# Mutating a minibinder against a Bacillus cupin

The target was a cupin type-2 domain-containing protein from Bacillus: MELMIANIPGNGGEMLFHKHRNEQIGICISGGYDMTIEGFTEKMEFGTTYFCDPKEDHGAINPKPEASKSINLFFPPRYNRLKPKAPKVKK

The starting design was a 74-residue minibinder: HSNPSFFRALIDKLEEIRKIYSRSKEKIQPYSEEIFNFILDTVKEFIKAAEKDPNVSDAEVQELKDALELMESN

This is the structural model for those sequences.
Amino acid sequence: MELMIANIPGNGGEMLFHKHRNEQIGICISGGYDMTIEGFTEKMEFGTTYFCDPKEDHGAINPKPEASKSINLFFPPRYNRLKPKAPKVKK
Amino acid sequence: HSNPSFFRALIDKLEEIRKIYSRSKEKIQPYSEEIFNFILDTVKEFIKAAEKDPNVSDAEVQELKDALELMESN
Repeated sequence: MELMIANIPGNGGEMLFHKHRNEQIGICISGGYDMTIEGFTEKMEFGTTYFCDPKEDHGAINPKPEASKSINLFFPPRYNRLKPKAPKVKK
Repeated sequence: HSNPSFFRALIDKLEEIRKIYSRSKEKIQPYSEEIFNFILDTVKEFIKAAEKDPNVSDAEVQELKDALELMESN
């Protein structure tokens, strides 16, 4: 299992759409952002969670002025490079 | 920096969480105490492991601690 803390800058900062074989659980812990999974968009706020099944397309955009922070867990880890504990901040 | 009993418990808990999302038919859900506490406990275990790992910087450990504080302060 891999844990990643993601920061999405304010004023239109985004996490580009991507997909992977890993399952992913995420939670918003600061600020807020718009999360899209397989074409369905909802607003993330403190405590809002999401679950991405394998190969589901997902991305985010933060229209708010303040940055947003989330915690993301990957199963199995995204460890597809030589960095043993270097989780990706953005996809 | 692995904890075998913790990871075994995480695998079991992950199966429970999959059931929650399967039942809801929604990929994005409002606050759930069960999922929140799972992630909170996971962060705590990652901090413990990170503090003992010479390959994890003090800044990375502090980032995890800051995330934990955000979760607990709201």

The site lay mostly on the target's strands. Its hydrophobic side chains included Met1, Leu3, Ile5, Ile25, Ile27, Phe51 and Phe75, with acidic Glu23, Asp53 and Glu56 alongside. The binder met it with three helices and a long loop.

All structures and outcomes here were computed, not measured. Each mutant was built on, and compared with, the best design so far.

## F46L and M71I

For the mutant combining F46L and M71I, predicted binding fell below that of the starting design. In helix 2, Leu46 kept the target's Met1 and Leu3 but lost Glu2. In helix 3, the new isoleucine touched the target's Ile29 and Ile71, as methionine had. Either mutation could have been responsible, and both were dropped.

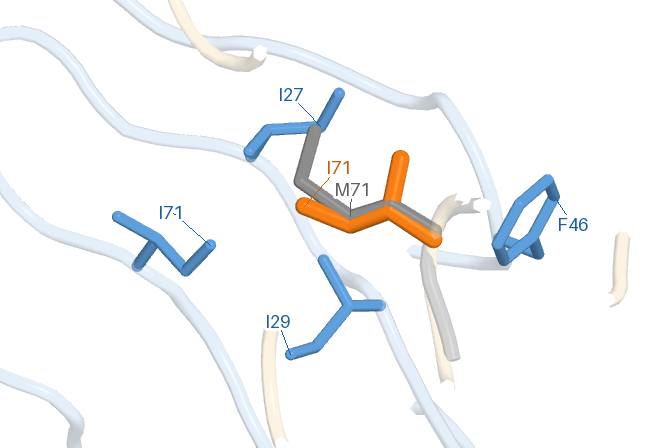
M71I beside target Ile27, Ile29, Phe46 and Ile71, with the old side chain gray, the new one orange and the target's residues blue. These views use one predicted model apiece and draw its polar contacts as dashes; some don't hold up in repeat predictions, and the text doesn't count them.

## S2G and I35P

Introduced together, S2G and I35P improved the predicted affinity, and both were kept. Position 2 made no steady contact either way, while Pro35 in helix 2 rested on the target's Thr49, as isoleucine had. The binder's Phe38 traded target Leu73 for Ile25, which Ile39 also reached. The helix may have settled differently, but neither mutation could be credited alone.

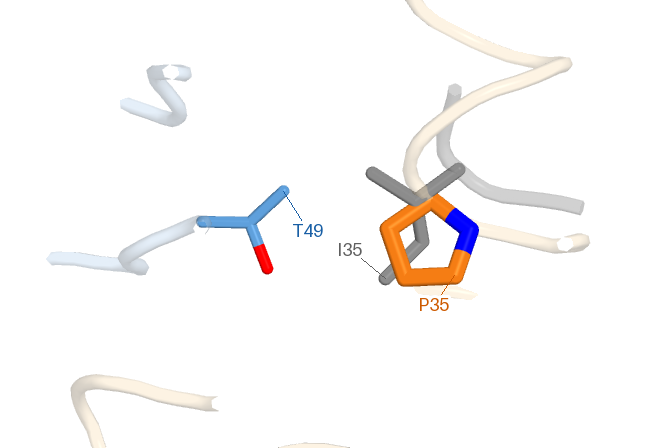
I35P beside target Thr49.

## I28D

The effect of I28D on predicted binding was a large reduction. Ile28, in the long loop, had nestled against the target's Met35, Ile37 and Glu42, and the mutant could not be placed reliably. Aspartate probably put a charge against greasy side chains and a like-charged glutamate.

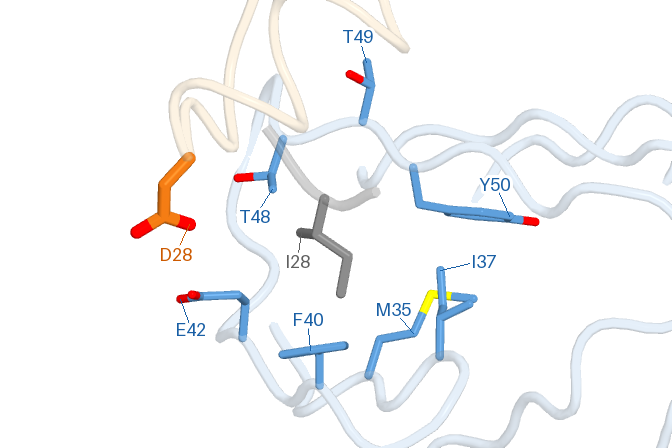
I28D laid onto the earlier design's pose, near target Met35, Ile37 and Glu42.

## L10Q

The outcome of L10Q was a predicted gain in binding, and it was carried forward. Leu10, in a loop, had touched the target's Met1, whereas glutamine had no steady partner. However, the binder's Pro4 and Phe6 now met target Met4, and Ser5 formed a backbone hydrogen bond with target Ile5. Losing the leucine may have freed the N-terminal segment to pair with that strand.

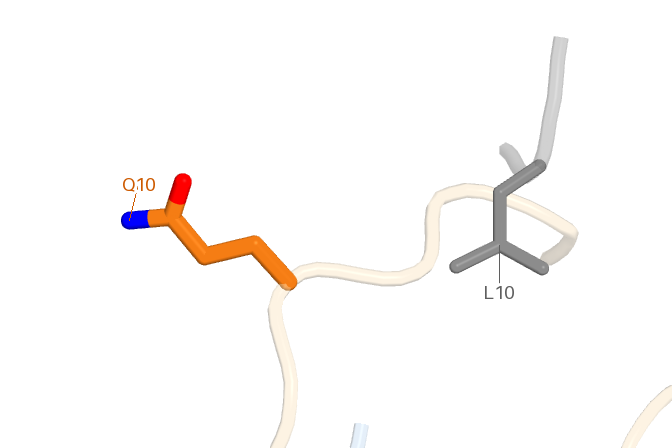
L10Q, with the old binder laid onto the new pose and no target residue close enough to draw.

## E26K

With E26K, modelled association was on par with the best design so far, so Glu26 stayed. This loop glutamate only grazed the target's Phe40, and lysine found no lasting contact, leaving the charge reversal little to act on.

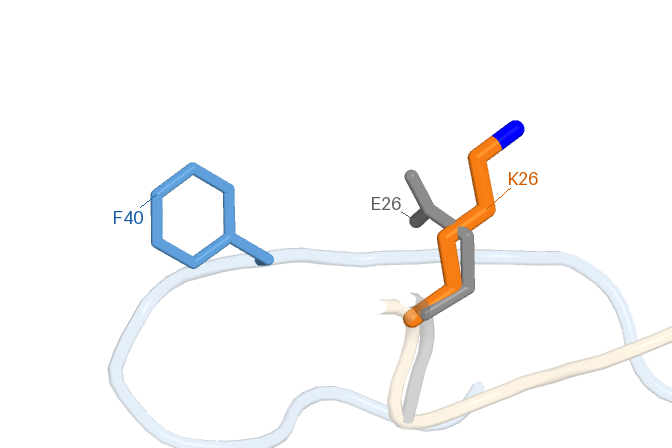
E26K near target Phe40.

## Y21K

Y21K showed a gain in predicted binding and became the best design so far. Tyr21 in helix 1 had leaned on the target's Ile25 and Phe51. Lysine retained Phe51 and added salt bridges to target Glu23 and Asp53. Its hydrocarbon stem and charged tip apparently suited this border between hydrophobic and acidic surface.

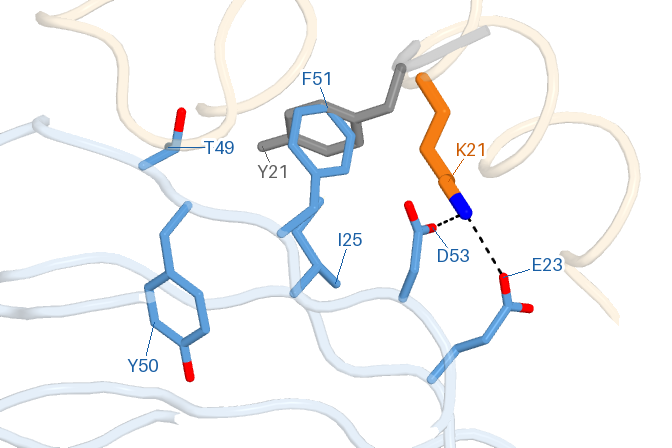
Y21K among target Glu23, Ile25, Phe51 and Asp53.

## F6N

F6N compromised the predicted affinity and was discarded. Phe6, in the binder's N-terminal strand, had lain against the target's Met4 and Arg81, but asparagine reached only Met4. A broad ring can cover an arginine side chain, which the short amide probably could not.

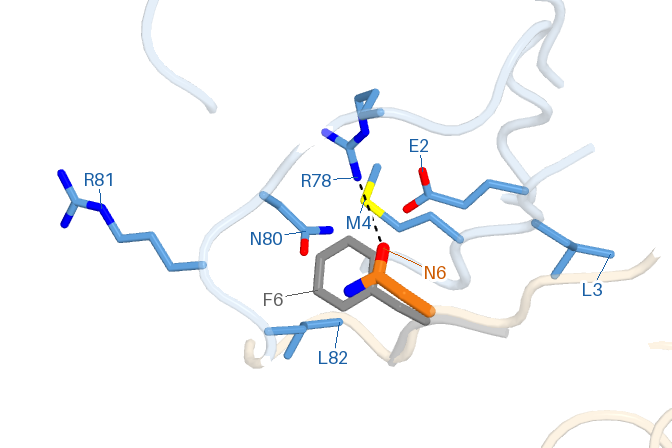
F6N near target Met4 and Arg81.

## I17M

Modelled engagement of the target improved with I17M, which was retained. Ile17 in helix 1 had touched only the target's Phe75, while methionine also reached Glu23, Ile25 and Phe51. The binder's Phe38 picked up target Ile25 and Phe75 too. The longer, flexible side chain seemed to fill this largely hydrophobic patch better.

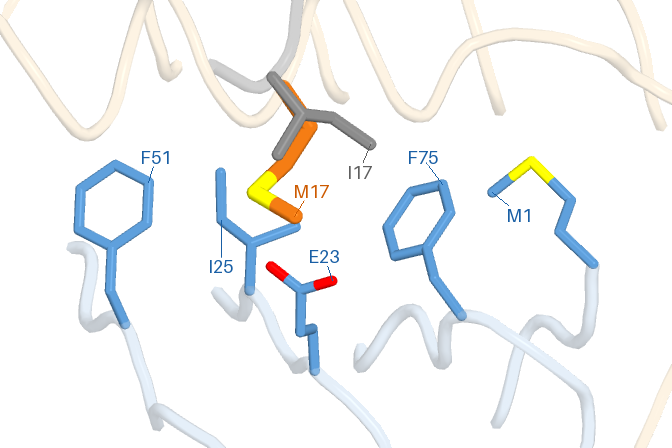
I17M among target Glu23, Ile25, Phe51 and Phe75.

## F36Q

F36Q brought a large predicted loss of binding. Phe36 in helix 2 had sat against the target's Ile27 and Phe46. Glutamine kept Ile27 and hydrogen-bonded to the backbone of target Gly47, but lost the aromatic partner. The new bond was apparently a poor trade for ring packing.

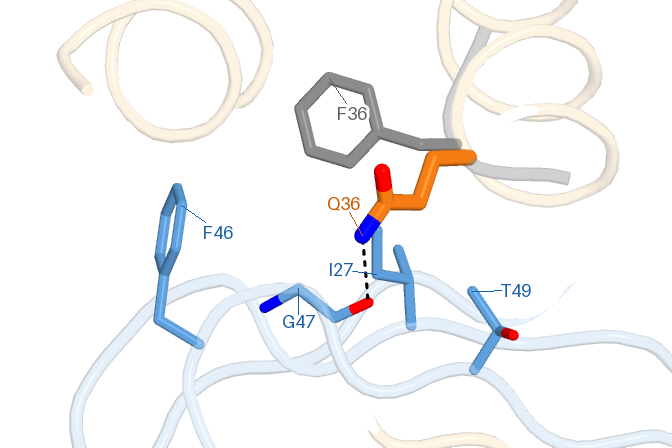
F36Q beside target Ile27, Phe46 and Gly47.

## Q29N

The binder carrying Q29N was predicted to associate about as well as the best design so far, and was not adopted. Both loop residues hydrogen-bonded to the target's Thr49 backbone to backbone, which likely explains why shortening the side chain mattered little.

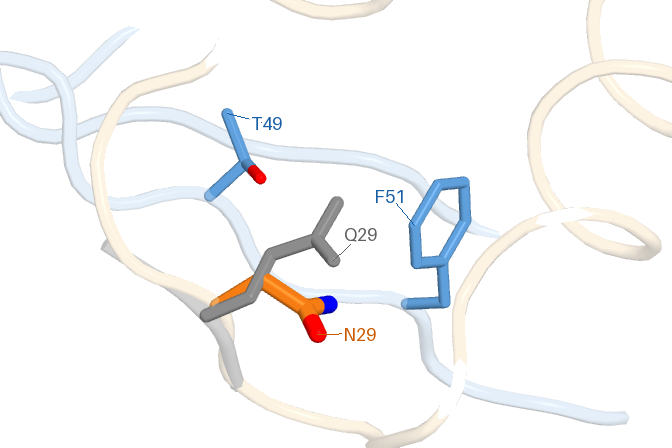
Q29N near target Thr49 and Phe51.

## L64F

For L64F, computed binding fell far below the best design so far. Leu64 in helix 3 had touched the target's Leu3, and phenylalanine added Ile5. But the binder's Phe7 lost both of those residues, and Glu63 lost Ile5. The bigger ring probably crowded out its neighbours.

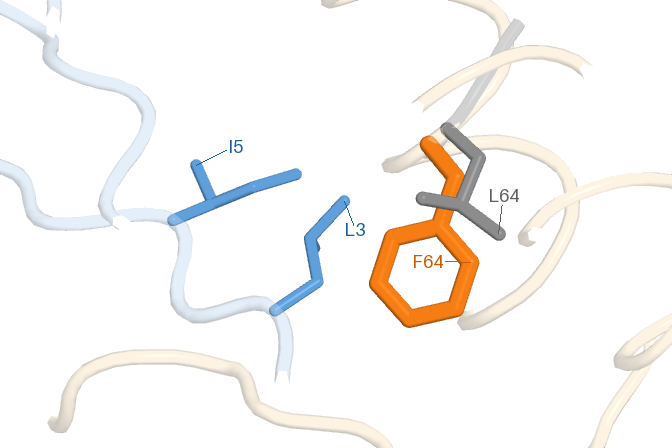
L64F beside target Leu3 and Ile5.

## F46Y

F46Y conserved the predicted affinity, so phenylalanine stayed. Tyrosine still covered the target's Met1 and Leu3, giving up Glu2 but hydrogen-bonding to the Met1 backbone. This suggested that the ring mattered more than the Glu2 contact.

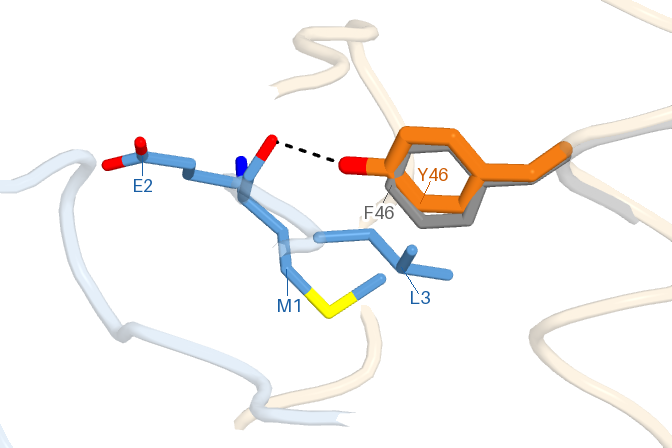
F46Y beside target Met1, Glu2 and Leu3.

## Y31E and L64F

Together, Y31E and L64F sharply reduced predicted binding. Tyr31 in the long loop had rested on the target's Gly47, which glutamate only brushed. Phe64 again reached target Leu3 and Ile5, while the binder's Pro4, Ser5 and Phe6 lost contacts with that strand. L64F alone had already caused a large drop, so the effect of Y31E remained unclear.

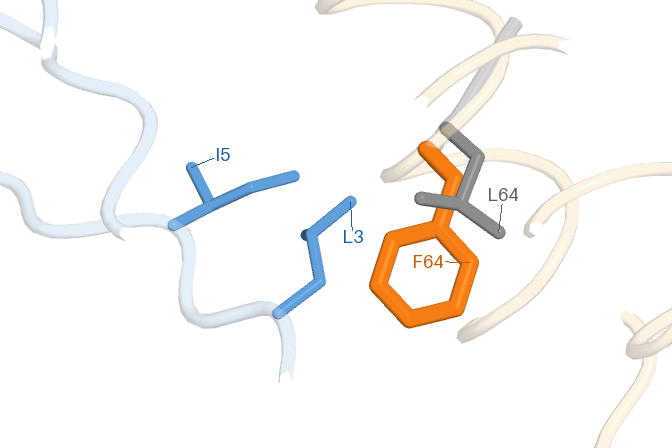
L64F, from the double mutant, beside target Leu3 and Ile5.

## F46D

The result of F46D was a loss of predicted binding. Aspartate kept the target's Leu3 but lost Met1 and Glu2, and the binder's Ser5 no longer paired with target Ile5. A small, charged residue likely covered this patch poorly, consistent with tyrosine being tolerated.

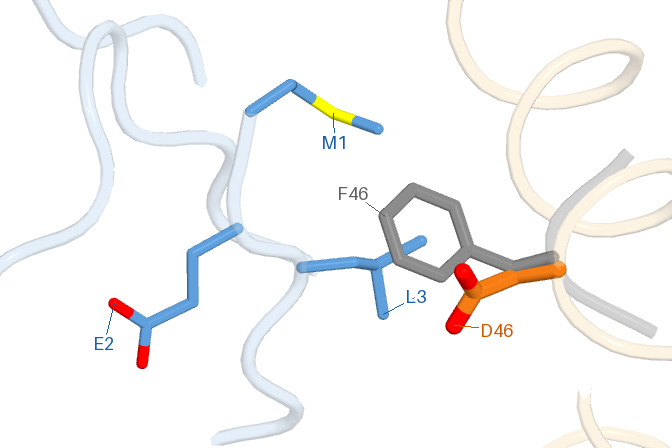
F46D near target Met1, Glu2 and Leu3.

## R8V

With R8V, modelled association matched the best design so far, and Arg8 remained. Valine, in the N-terminal strand, still touched the target's Glu2 and Pro77 but lost Leu82 and the salt bridge to Glu2. The contacts did not explain why this cost so little.

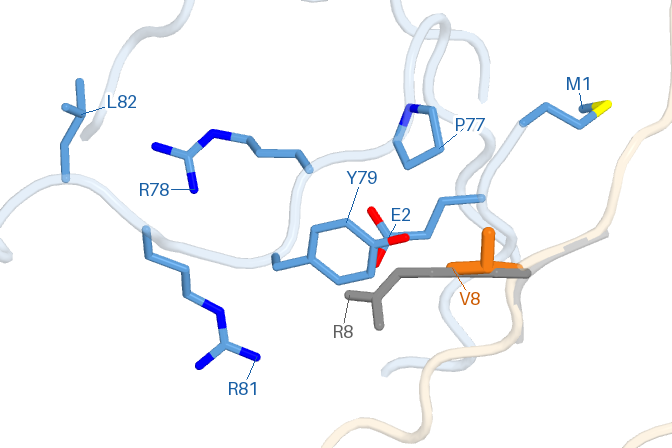
R8V near target Glu2, Pro77 and Leu82.

## K27Y

Predicted binding for K27Y fell short of the best design so far. Lys27, in the long loop, had touched the target's Ile37 and formed salt bridges with Asp53 and Glu56. Tyrosine preserved the backbone bond to target Phe51 and hydrogen-bonded to Asp53, but lost Ile37 and the salt bridges. A neutral ring probably suited this acidic corner less well.

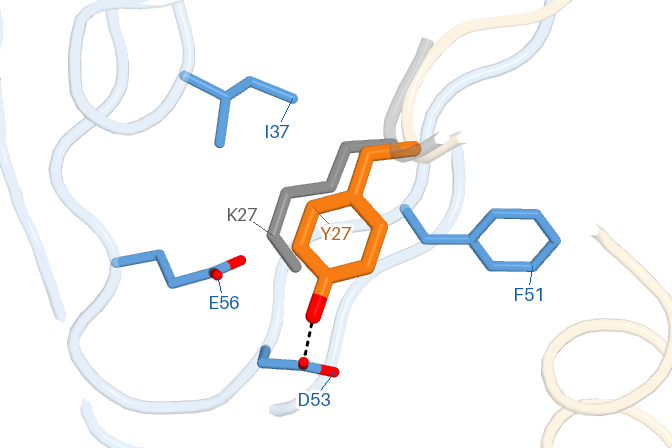
K27Y among target Ile37, Phe51, Asp53 and Glu56.

## K27R

K27R left the predicted affinity about the same and was not taken forward. Arginine kept the target's Ile37, the backbone bond to Phe51 and the salt bridge to Glu56, though not the one to Asp53. A long, positive side chain seemed to be enough.

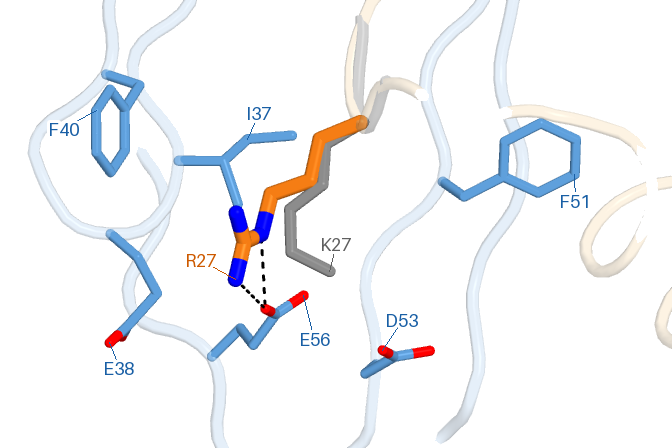
K27R among target Ile37, Phe51, Asp53 and Glu56.

## G2N and S24A

Modelled engagement with G2N and S24A was comparable to the best design so far, and neither was kept. Both loop positions had only skimmed the target. Asn2 now touched target Pro9 and hydrogen-bonded to the Asn7 backbone, while Ala24 met target Phe51. These added contacts brought no evident net benefit.

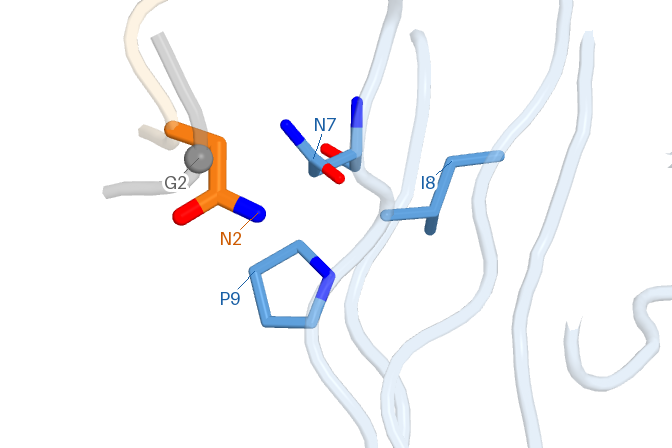
G2N near target Asn7 and Pro9.

## E26Y

E26Y made no real change to predicted binding and was set aside. Glutamate and tyrosine alike scarcely reached the target's Phe51. As with lysine, the side chain seemed too peripheral to matter.

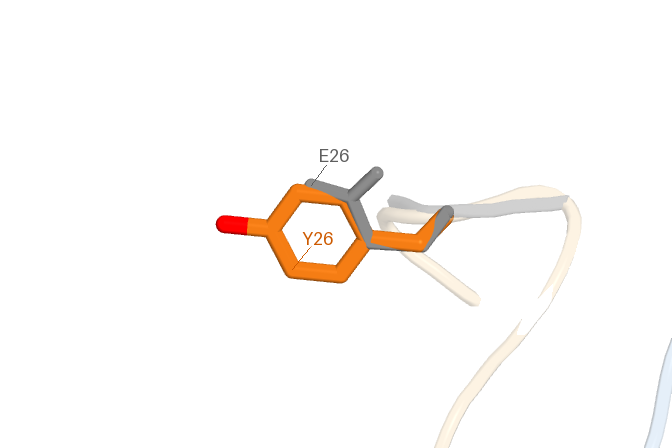
E26Y, with no target residue close enough to draw.

## What the predictions favor

The best design overall carried S2G, L10Q, I17M, Y21K and I35P: HGNPSFFRAQIDKLEEMRKIKSRSKEKIQPYSEEPFNFILDTVKEFIKAAEKDPNVSDAEVQELKDALELMESN

Its interface was confidently modelled, and its predicted binding was far better than that of the starting design.

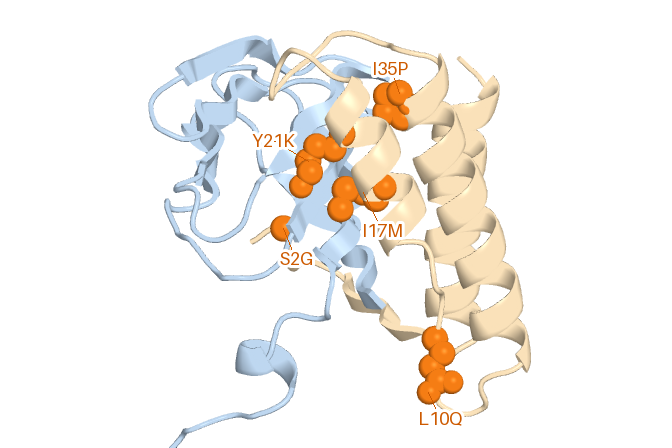
The final complex, with the target pale blue, the binder pale orange and side chains that differ from the start as orange spheres.

The predictions favored hydrophobic anchors on the binder: Ile28 against target Met35 and Ile37, Phe36 against target Ile27 and Phe46, and Met17 across target Ile25, Phe51 and Phe75. Position 46 did best with an aromatic ring over target Met1 and Leu3. At the acidic edge, they favored long, positive side chains, with lysine at 21 for target Glu23 and Asp53, and lysine or arginine at 27 for target Glu56.

They also favored a binder N-terminus paired with the target's first strand, with polar glutamine at 10 and Phe6 over target Met4 and Arg81. Binder positions 8, 26 and 29 tolerated the substitutions tried. The changes to avoid were small or polar replacements at 6, 28, 36 and 46, loss of the positive charge at 27, and a bulky ring in place of Leu64.